# Tuning a nanobody against a DUF3192 protein

The nanobody covers a surface loop and its flanking helices on the DUF3192 domain-containing protein of Piscinibacter gummiphilus. This patch offers small side chains, accessible backbone, an aspartate and a few hydrophobic spots. Every structure and binding effect described here is predicted by computation rather than measured.

Target sequence: MTAALLAALLTACATGANEVSLAQLAKENQANVGQLAIGADRAQTMALMGTKTAKTRDGLVTNPFRTEAFKDAKGARYEIHYYVVAPNRKFQTLKQGQMTPLVFKNDTLVGWGDEALQQAKSVQPGAAR

Starting nanobody: QVQLVESGGGLVQAGGSLRLSCAASGSTLRIQVGGWYRQAPGKQREVVATSFSGGRTLYADSVKGRFTISRDNDKNTVDLQMNNLKPEDTADYYCRAAFQPGIFDVAKYWGQGTQVTVSS

This is the structural model for those sequences.
């Protein structure tokens, strides 16, 4: 009796601590974007942004929600992480304007937001297409 | 050329304190992100504390409440005050700092390390 109750409490506490509403996740992401620092390692930046999730009708939203990677012509490795910052009750798919892209070059945060994304895309081989 | 020079390591008894200092030389650029890492024999290097521009700090769970990272932008230094030291804090401690000489141009450096030994 007491052992079963203890096990249920431990499971519920662990599960509940990581899941939040989409609105709360977006609010926290937006606040954490305000604390980004150029030169942080990717791991440090991911720790700042956290790993909370939100269940939605359309699936699970995670931190980061989307990632992509490429190398430029000189072999520098780029990784772009997208975080949901502006949930809209009207959207059924998350669009770029509802996310903040974080740009990493060789595991180092070098910029964020649409301007940084465009600059990163400009060095991707074939980007003019 | 930028160099990071650590100082302040040594032998200390458990419960004691040490202050590590990391000074950047060879550049007028301000440290964007500064931090302390440690590596015990046979283990991977781990982050201990990080100081970001704008004043935010992060700590490993194992050192929270015992260690304090601070920076001095005028001296271009990043220091680690270590209190209530434990034998498991024994490691080589490394300073790391990032600078931004240009757009999308971030340069990172490691110091040579300073040994901290905590005896029981």
């Amino acid at each position: 009796m007491t052992a079963a109750l203890l096990a249920a409490l431990l499971t519920a506490c662990a599960t509940g601590a990581n899941e939040v509403s989409l609105a709360q996740l977006a609010k926290e992401n937006q606040a954490n974007v305000g604390q980004l620092a150029i030169g942080a390692d990717r791991a440090q930046t991911m720790a700042l942004m956290g790993t909370k999730t939100a269940k939605t009708r359309d699936g699970l939203v995670t931190n980061p929600f989307r990632t992509e990677a490429f190398k430029d012509a000189k072999g520098a490795r780029y990784e772009i992480h997208y975080y949901v910052v502006a949930p809209n009750r009207k959207f059924q798919t998350l669009k770029q304007g509802q996310m903040t892209p974080l740009v990493f070059k060789n595991d180092t945060l070098v910029g964020w937001g649409d301007e940084a994304l465009q600059q990163a895309k400009s060095v991707q081989p074939g980007a003019a297409r | 050329q930028v160099q990071l020079v650590e100082s302040g390591g040594g032998l200390v008894q458990a419960g004691g304190s040490l202050r590590l200092s990391c000074a950047a030389s060879g550049s007028t650029l301000r440290i964007q992100v500064g931090g302390w890492y440690r590596q015990a024999p046979g283990k991977q290097r781990e982050v201990v504390a990080t100081s970001f521009s704008g004043g935010r700090t992060l700590y490993a769970d194992s050192v929270k409440g015992r260690f304090t990272i601070s920076r001095d932008n005028d001296k271009n230094t990043v220091d680690l005050q270590m209190n209530n030291l434990k034998p498991e804090d024994t490691a080589d401690y490394y300073c790391r700092a990032a600078f931004q000489p240009g757009i999308f141009d971030v340069a990172k450096y490691w110091g040579q390390g300073t040994q901290v030994t905590v005896s029981s």

Numbering is sequential along each chain, with no antibody scheme. Initially, CDR1 and CDR3 meet the target loop from Ala37 to Asp41, while CDR2 also reaches the helices at Gln35, Gln44 and Leu48. Each variant swaps nanobody residues in the reference, the best design so far, and is compared with it.

## Leu58 to Asn

Leu58, in CDR2, has no stable contact with the target. Swapping it brings a large predicted loss, and the variant cannot be reliably placed on the target. The contacts do not explain why.

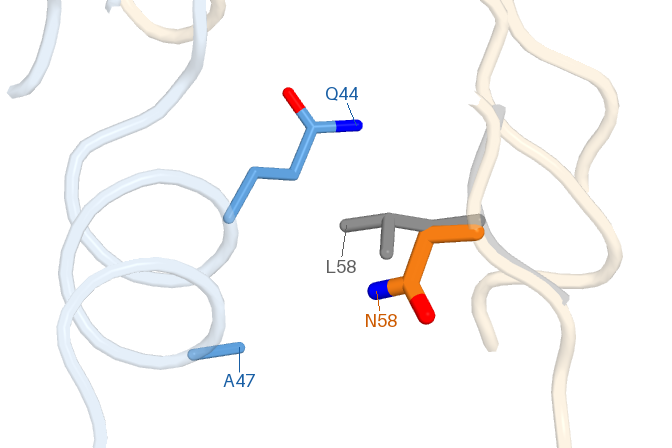
Leu58 to Asn, overlaid on the reference pose near target Gln44 and Ala47, with the old side chain gray, the new one orange and the target residues blue. These views use one predicted model apiece and draw its polar contacts as dashes; some don't hold up in repeat predictions, and the text doesn't count them.

## Arg56 to Gln

Arg56, also in CDR2, lies against target Gln35 and Leu48. The predicted loss is large, and no dependable binding pose emerges. Glutamine is shorter and neutral, so arginine's reach or charge probably matters.

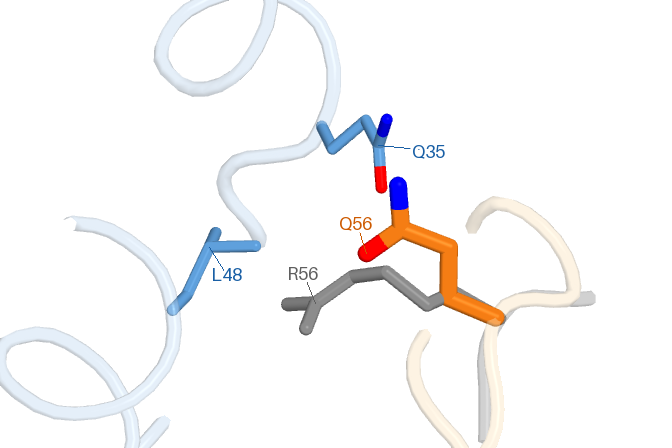
Arg56 to Gln, overlaid on the reference pose near target Gln35 and Leu48.

## Phe52 to Pro and Phe104 to Leu

CDR2's Phe52 rests on target Ala37 and Ala40. CDR3's Phe104 sits among target Tyr78, Val103, Val110, Ala116, Gln119 and Ala120, with a backbone hydrogen bond to Lys105. Together the swaps give a large predicted loss and an uncertain pose. Lost aromatic packing or backbone strain from proline could be responsible.

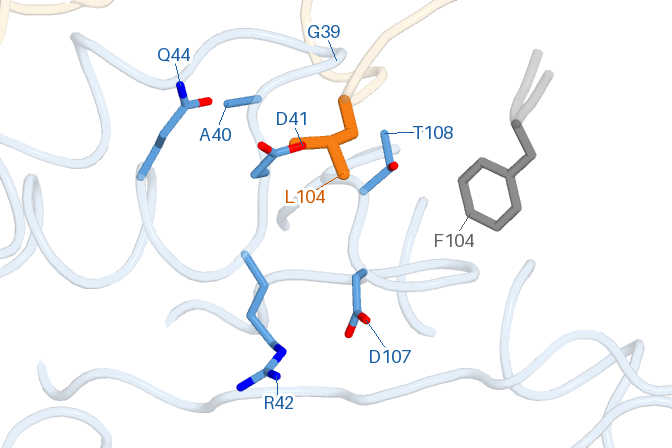
Phe104 to Leu, overlaid on the reference pose, with target residues including Gly39, Asp41 and Thr108.

## Gln32 to Val

Gln32, in CDR1, only grazes target Ile38. This variant shows a predicted loss. Valine gains no firmer contact, and nanobody Ala98 and Val106 leave target Gly39. Its branched side chain may disturb how CDR3 sits.

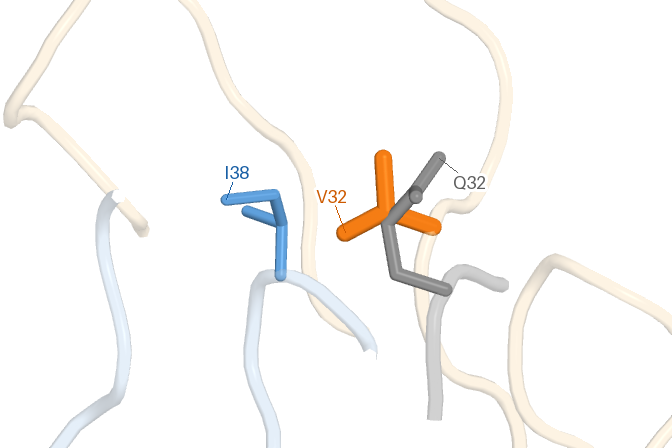
Gln32 to Val beside target Ile38.

## Ile103 to Pro and Phe104 to Leu

In CDR3, Ile103 brushes target Gln119, and Phe104 occupies its largely hydrophobic patch. The result is a predicted loss. Pro103 makes no lasting contact, Leu104 keeps only target Val110, and the nanobody shifts, bringing CDR2 against target Ala47 and Leu48. Reduced CDR3 packing is a plausible cause, though neither swap is tested alone.

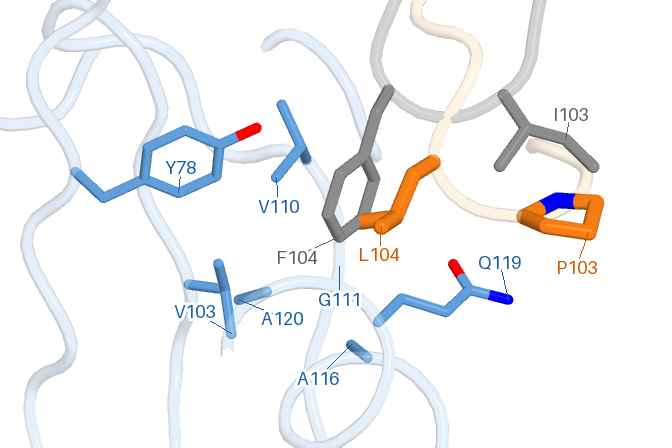
Ile103 to Pro and Phe104 to Leu, with target residues including Tyr78, Val110 and Gln119.

## Phe52 to Pro and Phe104 to Ala

These rings contact the target at Ala37 and Ala40 and around Val110, respectively. A large predicted loss follows, with no trustworthy pose. Alanine offers little to replace a ring, but the proline could equally be at fault.

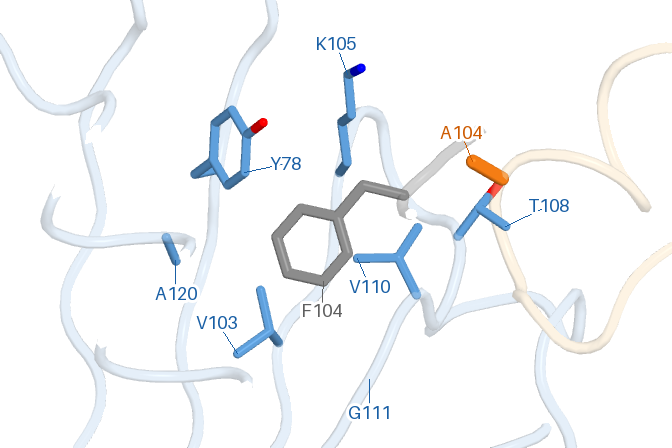
Phe104 to Ala, overlaid on the reference pose, with target residues including Tyr78, Val103 and Val110.

## Gly54 to Ser

Gly54, in CDR2, makes no consistent target contact. Serine yields a predicted gain, and this variant becomes the reference. Ser54 rests against target Gln35 and hydrogen-bonds to its backbone. Nanobody Arg56 also bonds to Gln35, and Phe52 reaches target Leu48. The small hydroxyl-bearing side chain seems to secure CDR2 against the helix.

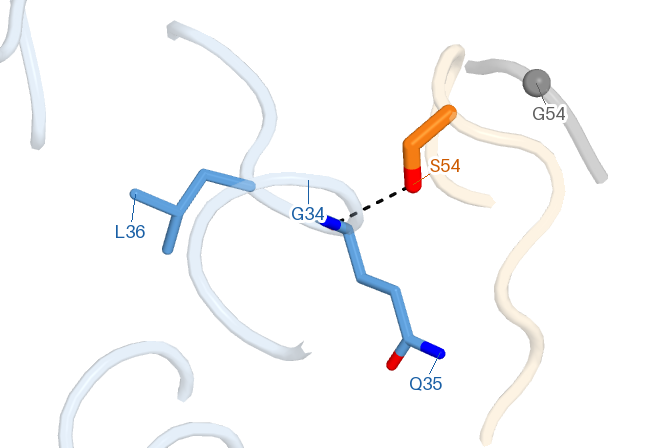
Gly54 to Ser beside target Gly34, Gln35 and Leu36.

## Phe104 to Ile

This swap changes only the CDR3 ring that starts out among target Tyr78, Val103 and Val110. It causes a large predicted loss. Ile104 touches just target Gln119, suggesting that hydrophobicity cannot substitute for the ring's size and flat shape.

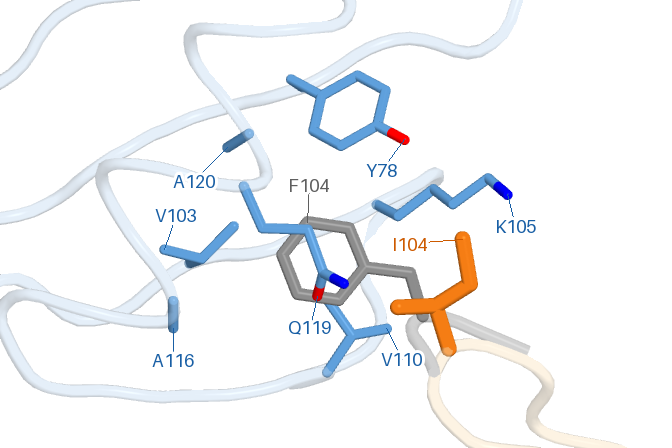
Phe104 to Ile, with target residues including Tyr78, Val110 and Gln119.

## Arg56 to Asn

Arg56 now hydrogen-bonds to target Gln35 and leans on Leu48. Asparagine produces a large predicted loss. It still touches Gln35, but the bond disappears, and both it and nanobody Phe52 miss Leu48. It is probably too short to span the two helices.

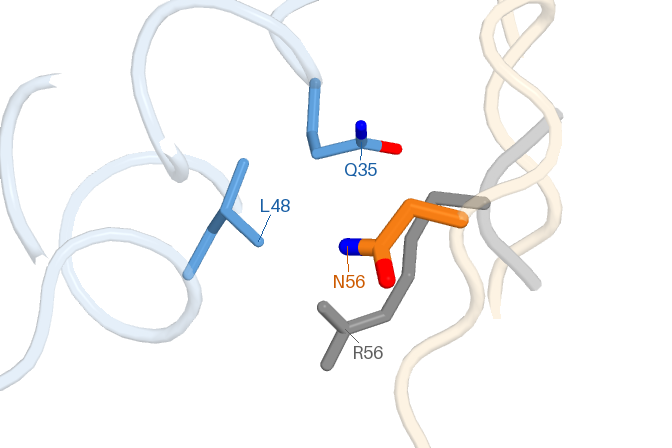
Arg56 to Asn with target Gln35 and Leu48.

## Val33 to Trp

Val33, in CDR1, fits against target Gly39 and Ala40. Here the predicted loss is large, leaving no reliable pose. Such a close approach to the loop likely leaves no room for an indole ring.

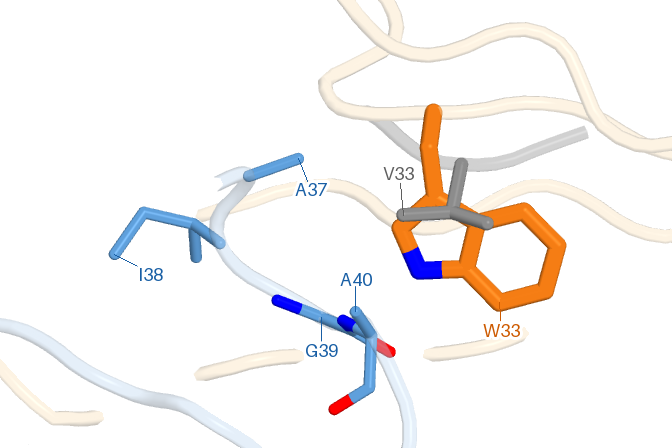
Val33 to Trp beside target Ala37 through Ala40.

## Ser54 to Tyr

Ser54 holds the backbone of target Gln35. Replacing it leads to a large predicted loss. Tyr54 merely skims target Gly34 and Leu36, and polar contacts gained elsewhere, to target Asp41 and Gln44, do not compensate. The ring presumably carries its hydroxyl too far out to make serine's bond.

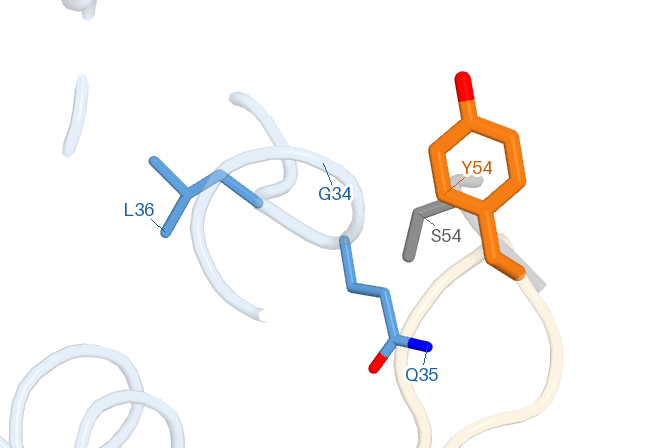
Ser54 to Tyr beside target Gly34, Gln35 and Leu36.

## Gln32 to Asn and Gly102 to Ser

Gln32 lightly touches target Ala37 and Ile38, while CDR3's Gly102 has no regular partner. The pair delivers a predicted gain, and both swaps carry forward.

Nanobody Asn32 hydrogen-bonds to the backbone of target Ile38, whereas Ser102 remains unengaged. Framework Tyr37 bonds to target Asp41 and joins nanobody Thr50 against target Gln44, although nanobody Val33 and Phe52 give up loop contacts. The shorter amide may suit the backbone better, but the gain cannot be assigned to either swap.

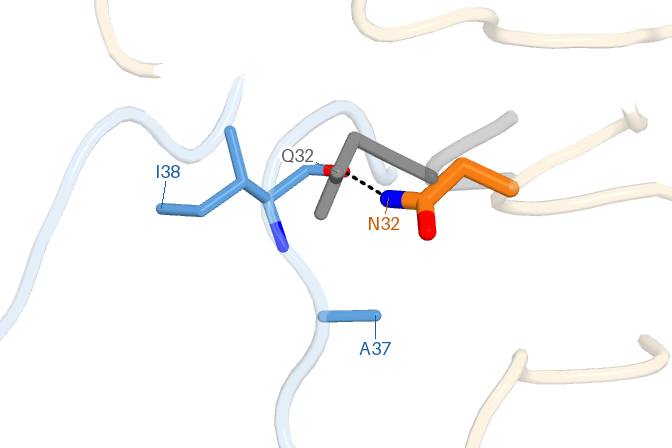
Gln32 to Asn beside target Ala37 and Ile38.

## Arg56 to Lys and Val106 to Gln

Arg56 now bonds to the target's Asn32 while lying across Gln35 and Leu48. CDR3's Val106 touches target Gly39 and Thr108. The outcome is a large predicted loss.

Lys56 keeps the packing without the hydrogen bond, and Gln106 moves to target Val110. Nanobody Arg96 and Lys108 both lose their salt bridges to target Asp41, which may be the main cost, whichever swap triggers it.

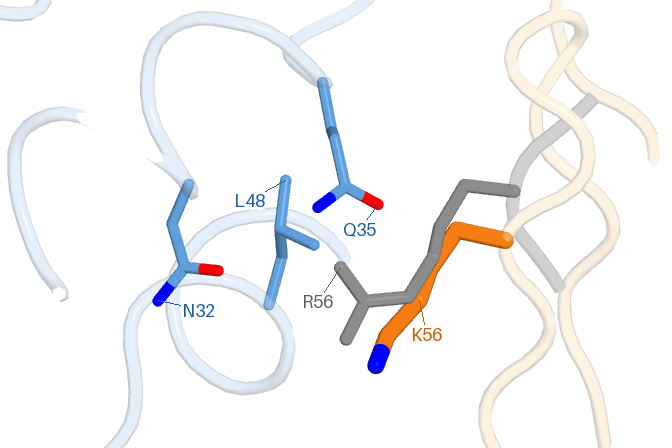
Arg56 to Lys with target Asn32, Gln35 and Leu48.

## Leu58 to Asn

In the current reference, Leu58 rests on target Ala47 and Leu48. The swap gives a predicted gain and is kept. Asn58 stays against Leu48 and adds a hydrogen bond to the backbone of Ala47. The same swap is a large predicted loss in the starting design, so the intervening changes have probably brought this position within bonding range.

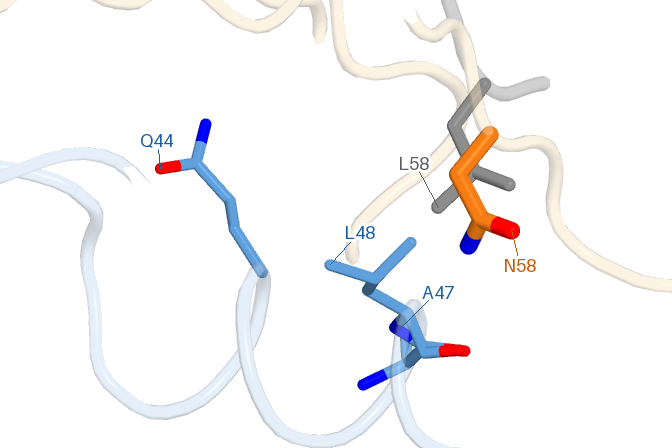
Leu58 to Asn with target Gln44, Ala47 and Leu48.

## Asn58 to Val

Asn58 bonds to the backbone of target Ala47 and touches Leu48. With valine, predicted binding is essentially unchanged, so the reference keeps asparagine. Val58 nestles against both residues. Nanobody Phe52 and Lys108 gain packing, while framework Val47 leaves target Ala43 and Gln44. Nonpolar contact may roughly offset the missing bond.

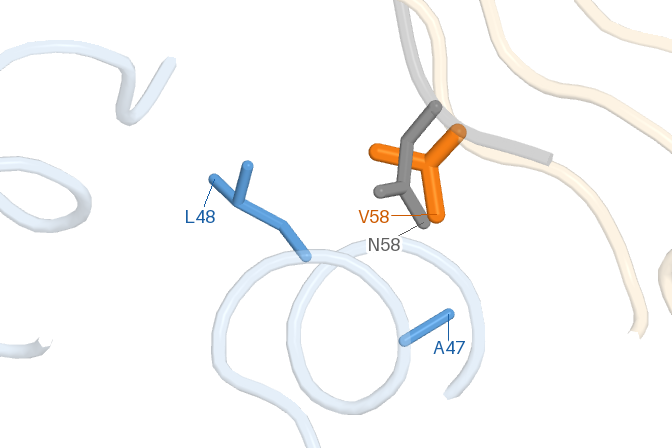
Asn58 to Val with target Ala47 and Leu48.

## What this target wants from a binder

The best design combines Gln32 to Asn, Gly54 to Ser, Leu58 to Asn and Gly102 to Ser. It shows a large predicted gain over the start, with a confidently modelled interface.

Final nanobody: QVQLVESGGGLVQAGGSLRLSCAASGSTLRINVGGWYRQAPGKQREVVATSFSSGRTNYADSVKGRFTISRDNDKNTVDLQMNNLKPEDTADYYCRAAFQPSIFDVAKYWGQGTQVTVSS

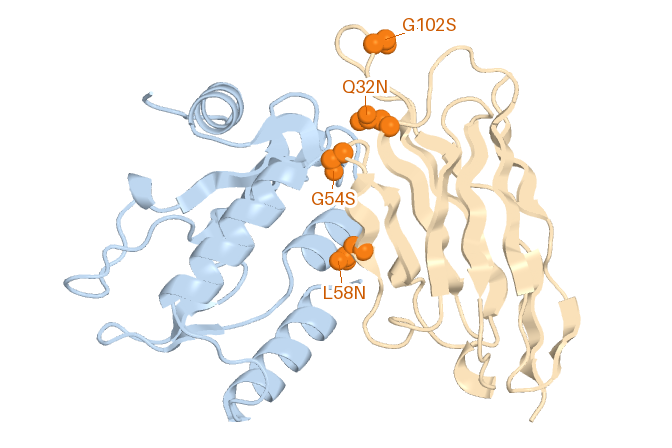
The final complex, with the target pale blue, the nanobody pale orange and the changed side chains as orange spheres.

The predictions favor compact polar residues close to the target's backbone: Ser54 at target Gln35 and, tested only alongside Ser102, Asn32 at target Ile38. Once position 58 reaches target Ala47, asparagine and valine serve about equally. Arg56 spans the helices, and every variant replacing it fares much worse.

At the loop, the favored design surrounds target Asp41 with positively charged Arg96 and Lys108 and a hydrogen bond from Tyr37. The nanobody's small nonpolar Val33, Ala98, Pro101 and Val106 cover target Ile38 through Ala40, while its Val47, Thr50 and Phe52 line the following helix.

The predictions argue against bulky rings at nanobody positions 33 and 54, valine at 32, and changes that break the salt bridges. Proline at 52 or 103 is suspect but never tested alone. They also favor keeping Phe104, since every variant replacing it loses ground, although it is not among the final interface contacts and its role there is uncertain.